Interviewer: The target is Protein CobE from Sinorhizobium sp: MPSGQHSAQTTKAGAGLVLGLGCERRTPAEEVIALAERALADAGVAPGDLRLVASLDARAEEPAILAAAQHFAVPAAFYDAATLEAEASRLANPSEIVFAYTGCHGVAEGAALVGAGREAVLIVQKIVSAHATAALAGPATLRAEKRIQAAEAV

The starting minibinder, 91 residues long, is: RREFIEFLERLKDRVVARMRERGEDPSGVEGVDFEKAKPGDPGVREFFAAFFRLFPNVEPEARRIQDDYAAGRISEDEFERRLESRVEALQ

Where do they meet?

Designer: Binder helices 1 and 5 flank the target's helical stretch from E96 to T102, while the binder's C-terminal end reaches target R25, V107 and H131. All structures and outcomes here are computed, and none is confirmed by experiment.

Interviewer: Would R14V+S85R+V87M outcompete the starting design?

Designer: No, it is predicted to lose badly. It replaces R14's salt bridge to target E96, S85's hydrogen bond to target E24 and V87's packing against target I97 and Y101. No reliable pose emerges, and the blame cannot be divided.

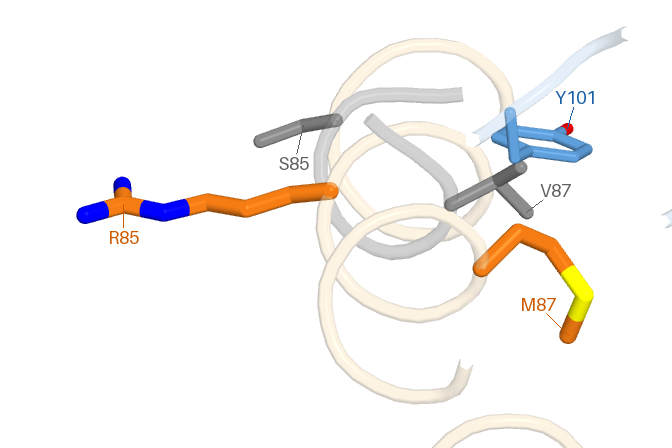
V87M and S85R near target Y101, with the old binder overlaid on the new pose, old side chains gray, new ones orange and target residues blue. Each close-up shows one of several predicted models, with close polar atoms joined by dashes; the text counts only contacts that most of the models share.

Interviewer: Does F7W+F55K+L90E bind more tightly or more loosely?

Designer: Far more loosely, in the prediction, with no dependable placement. F7 lies against target I97, A100 and Y101, F55 against target E96, and L90 against target V128. Added bulk and charge may spoil that packing.

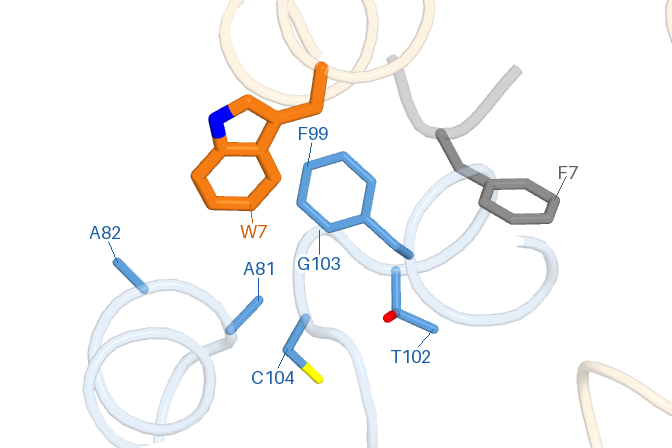
F7W, with the old binder overlaid, near target F99, T102 and C104.

Interviewer: With E59Y+S85T+V87I, does the binder hold on any differently?

Designer: Yes, its modelled hold collapses, leaving the pose uncertain. Loop residue E59 has no stable target contact, while S85 and V87 engage the target from helix 5. Even conservative enlargements might crowd that face, though neither is isolated.

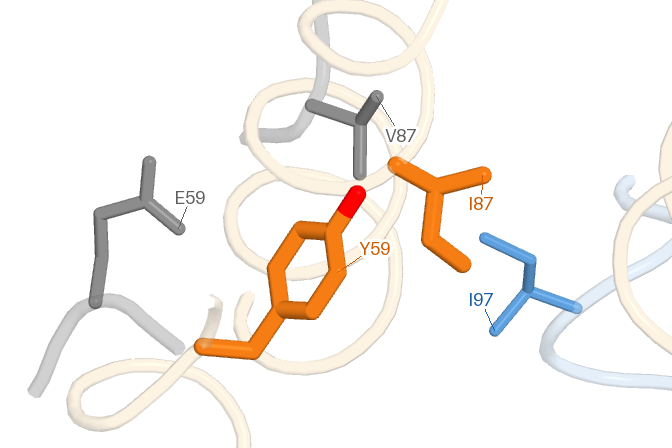
V87I and E59Y, with the old binder overlaid and target I97 drawn.

Interviewer: Would R1Q+E88L+Q91I outcompete the start?

Designer: No, it is expected to lose heavily, with no clear pose. R1Q removes a positive charge near target R25, but leucine cannot reproduce E88's salt bridges to target R25 and R59 or its hydrogen bond to target Y101. Terminal Q91 changes too, so the cause stays open.

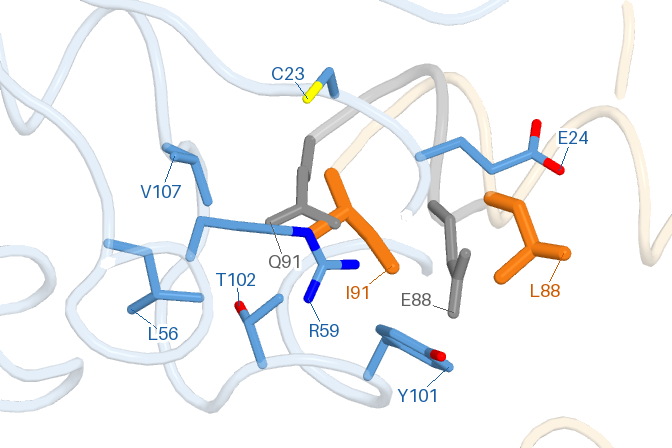
Q91I and E88L among target E24, R59, Y101 and V107.

Interviewer: Is A89Y tighter or looser?

Designer: Much looser, as computed. A89, in helix 5, rests against target H131, and with tyrosine the binder finds no convincing position. The spot probably lacks room for a ring.

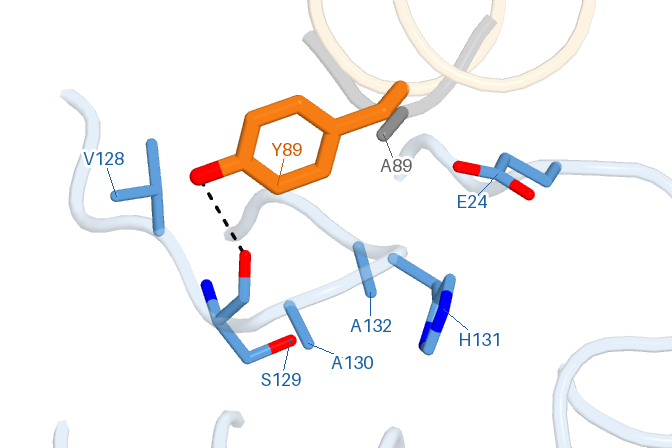
A89Y beside target E24, A130 and H131.

Interviewer: Does F51L change the hold?

Designer: Not really; the prediction is about level, so the start remains the current lead. F51 in helix 3 touches target I97 and leucine does not, suggesting that this contact is dispensable.

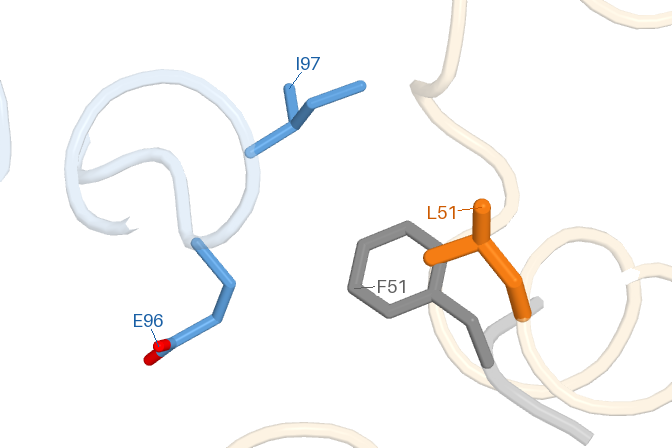
F51L with target E96 and I97.

Interviewer: Would E3S+V29E+Q91M outcompete the current lead?

Designer: No, it is predicted to fall far behind, without settling on the target. E3's salt bridge to target R25 goes, V29 in helix 2 becomes charged outside the interface, and Q91 changes where it meets target G22, T102 and V107. Any could contribute.

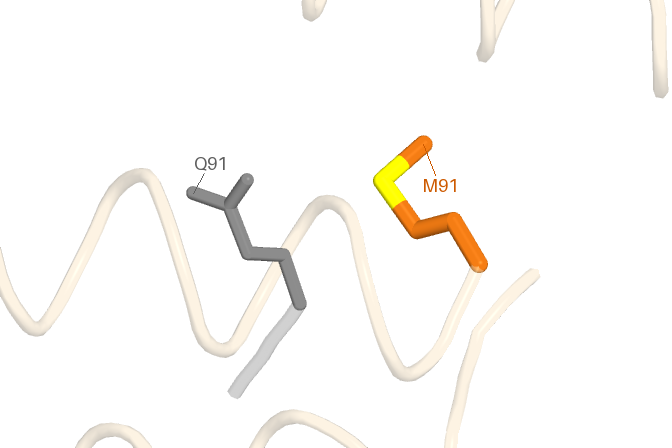
Q91M, with the old binder overlaid and no target residue close enough to draw.

Interviewer: Does F7E+K38Y+G40L bind more tightly or more loosely?

Designer: Far more loosely, by prediction, and its placement is unreliable. K38 and G40 are loop residues without lasting target contacts. Putting a charge on F7's hydrophobic patch is the likeliest cause, though unproven.

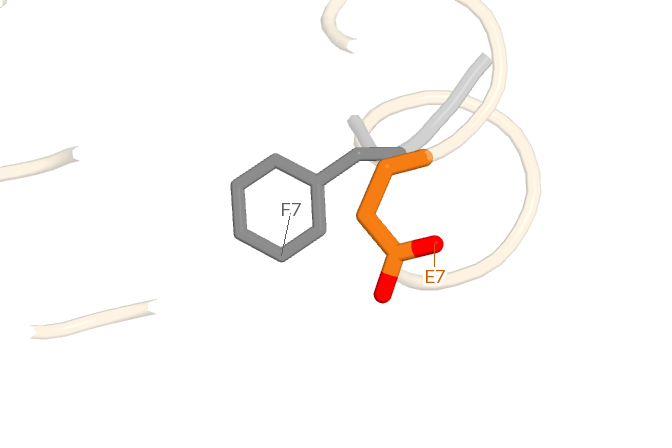
F7E, with the old binder overlaid and no target residue in drawing range.

Interviewer: Does F7L+R14S+F55K hold on differently?

Designer: Yes, its computed hold is much weaker, with no trustworthy pose. Both aromatic rings disappear along with the salt bridge to target E96, plausibly stripping too much from the grip on the target helix.

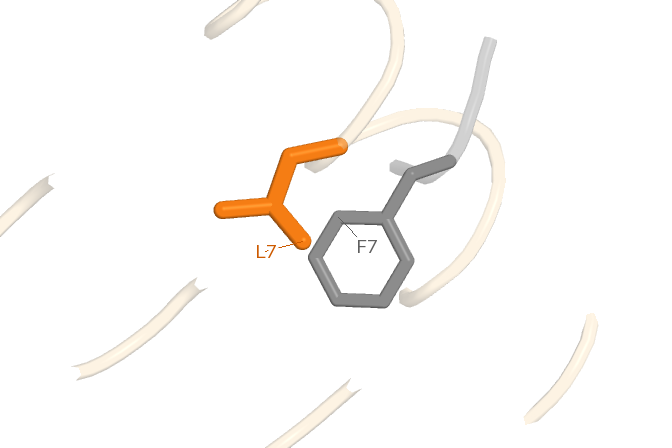
F7L, with the old binder overlaid and no target residue nearby.

Interviewer: Would Q91M alone outcompete the current lead?

Designer: Yes, by a large predicted margin, and it becomes the current lead. Methionine keeps the backbone hydrogen bonds to target V107 and A108, and trades contact with target G22 for target R59 and V98. A flexible, nonpolar chain seems to suit this pocket, at least in this background. That points to E3S, V29E or both in the earlier loss.

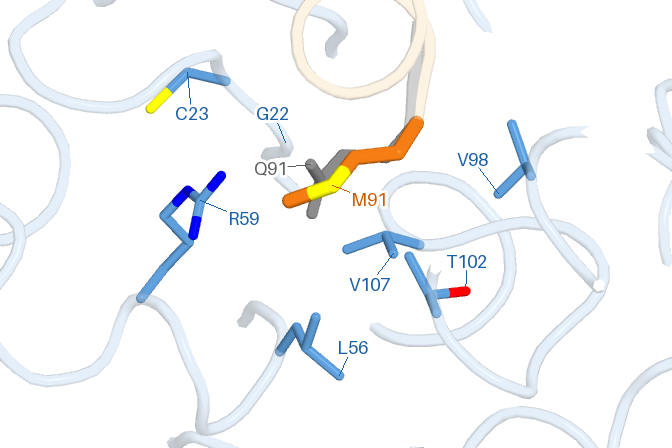
Q91M among target G22, R59, V98 and V107.

Interviewer: Is A17R+E76W+M91Q tighter or looser than that?

Designer: Much looser, as modelled. Glutamine returns to target G22 and bonds to the backbone of target C23, but both it and binder V87 lose target V98. Positions 17 and 76 make no regular target contact, so the reversion is a suspect, though not isolated.

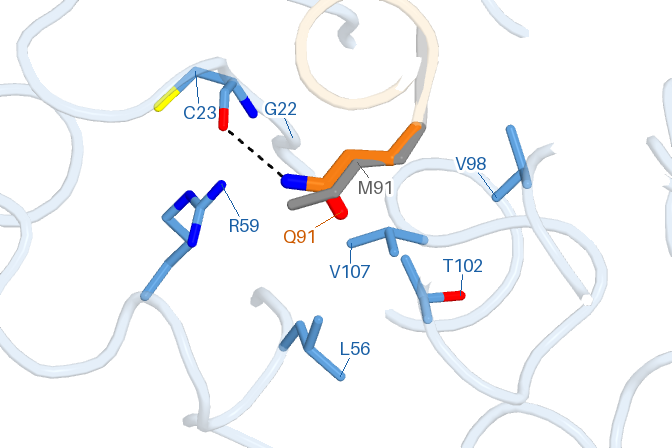
M91Q among target G22, C23, V98 and V107.

Interviewer: Does A62I alter the hold?

Designer: Not appreciably, in the prediction, so it is not kept. Isoleucine reaches from helix 4 to target I97, which alanine does not, and binder F51 gains contact there too. The extra packing brings no clear benefit here.

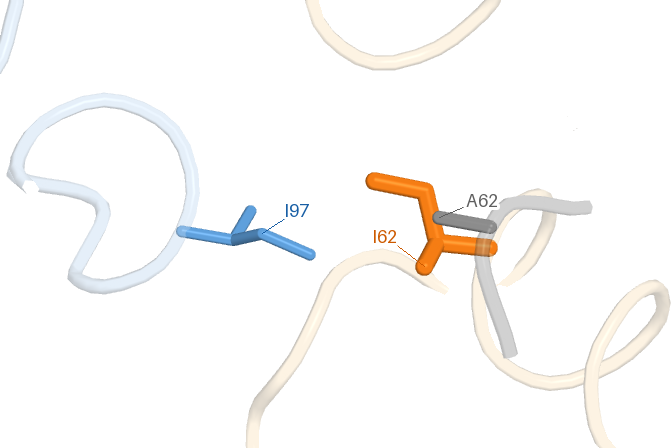
A62I beside target I97.

Interviewer: Would A17R alone outcompete the current lead?

Designer: Plausibly not; they are modelled as evenly matched, and the lead stands. Neither side chain engages the target from this part of helix 1.

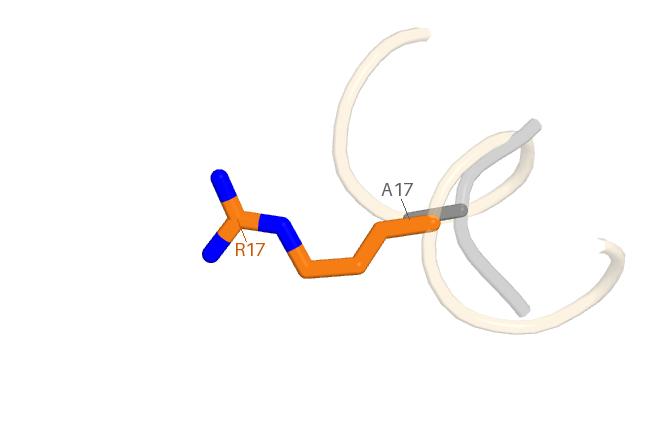
A17R, with no target residue close enough to show.

Interviewer: Does G31A+E59D+M91Q bind more tightly or more loosely?

Designer: Slightly more tightly, by prediction, and all three substitutions carry forward. Position 31 in helix 2 and loop position 59 stay off the target, while glutamine gives up target R59 and V98 for target G22. The contacts don't explain the gain. Alanine might steady its helix, but that is conjecture.

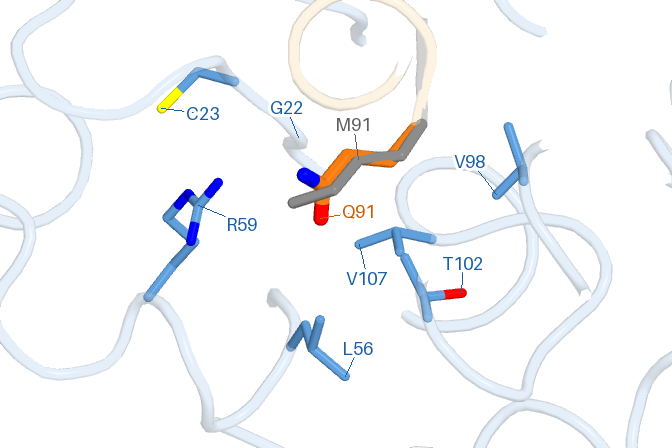
M91Q with target G22, R59, V98 and T102.

Interviewer: With A17R+A49S+A62I, does it hold on any differently?

Designer: Yes, it is expected to hold better, and this becomes the current lead. I62 and F51 pack against target I97, V87 regains target V98, and R86 bonds to the backbone of target A130. R17 and S49, the latter in helix 3, have no persistent target partner. Fuller packing may help, but A17R and A62I are each neutral on an earlier lead, so no single substitution earns the credit.

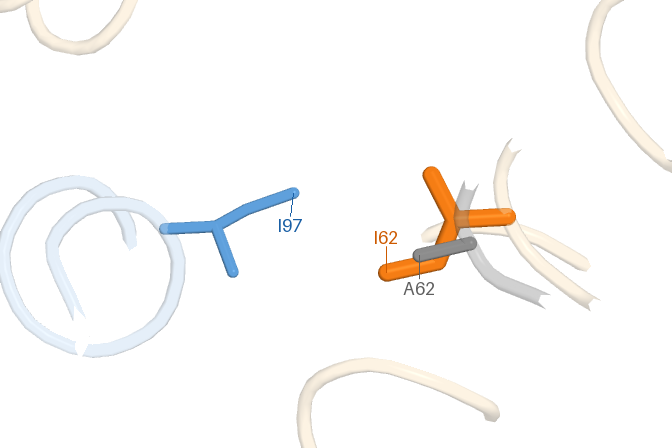
A62I next to target I97.

Interviewer: Would R10E outcompete that design?

Designer: No, it is predicted to lose. This helix 1 position still touches target A100, but its hydrogen bond to that backbone disappears. Arginine can donate to a backbone carbonyl and glutamate cannot, which probably explains the drop.

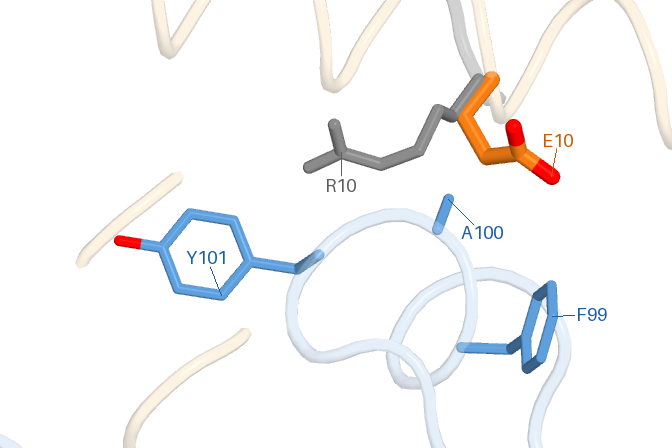
R10E beside target F99, A100 and Y101.

Interviewer: Is A89R tighter or looser?

Designer: Far looser, as computed, with no credible pose. Arginine and tyrosine differ chemically yet both fare badly where alanine meets target H131, so size is the likely problem.

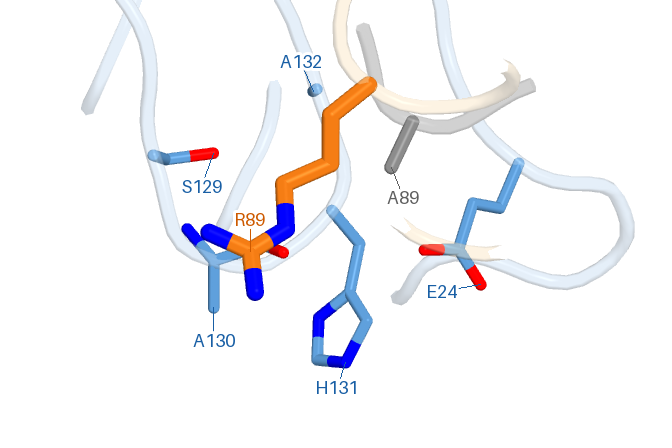
A89R near target E24, A130 and H131.

Interviewer: Does Q91F change the hold?

Designer: Not really; the modelled hold is similar, and glutamine stays. The ring adds packing against target Y101 but loses the hydrogen bond to target C23, and binder S85 loses its bond to target E24. The backbone bonds to target V107 and A108 persist, perhaps explaining the tolerance.

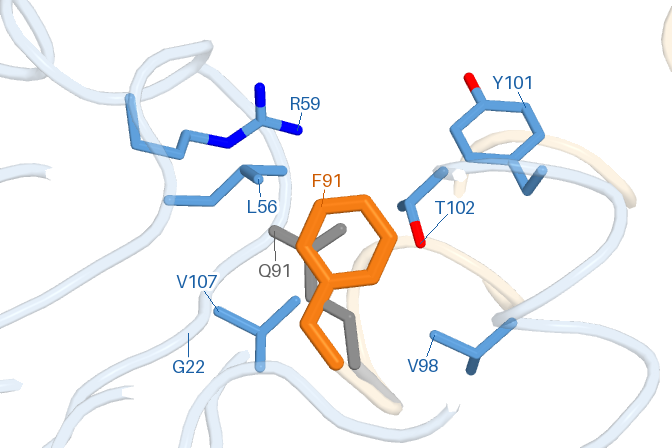
Q91F among target G22, Y101, T102 and V107.

Interviewer: Would F55W+D77E+Q91M outcompete the current lead?

Designer: Plausibly not; the prediction has them about even. Tryptophan leans on target E96 as phenylalanine does, and position 77 remains outside the interface. Methionine again reaches target R59 and V98, so its earlier advantage apparently depends on the surrounding sequence.

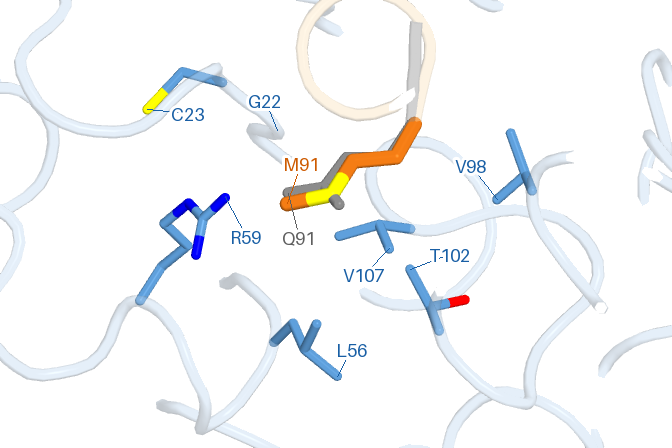
Q91M with target R59, V98, T102 and V107.

Interviewer: Which design comes out best overall?

Designer: The start plus A17R+G31A+A49S+E59D+A62I, which is predicted to bind far better than the start, with a confidently modelled interface: RREFIEFLERLKDRVVRRMRERGEDPSGVEAVDFEKAKPGDPGVREFFSAFFRLFPNVDPEIRRIQDDYAAGRISEDEFERRLESRVEALQ

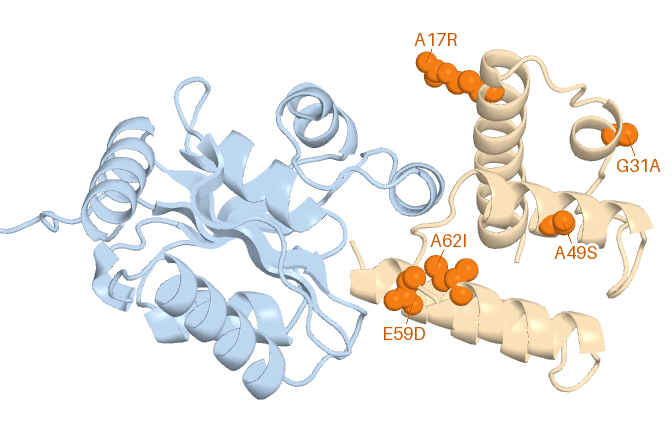
The final complex, with the target pale blue, the binder pale orange and side chains that differ from the start as orange spheres.

Interviewer: What does this target want from a binder?

Designer: The predictions favor hydrophobic cover over target I97, V98, A100 and Y101, supplied by binder F7, L11, I62 and V87, with F51 more negotiable. Around that patch, they favor a hydrogen bond donor such as R10 facing the backbone of target A100. The best design also pairs R14 with target E96, and E88 with target R25 and R59, although neither is changed alone.

At the binder's C-terminus, they favor a small residue at 89 and backbone pairing between position 91 and target V107 and A108. Glutamine, methionine or phenylalanine can serve at 91, depending on context. They disfavor bulk at 89 and glutamate at 10. Less certainly, since the evidence comes from combined substitutions, they also argue against disturbing F7, R14, S85, V87 or E88.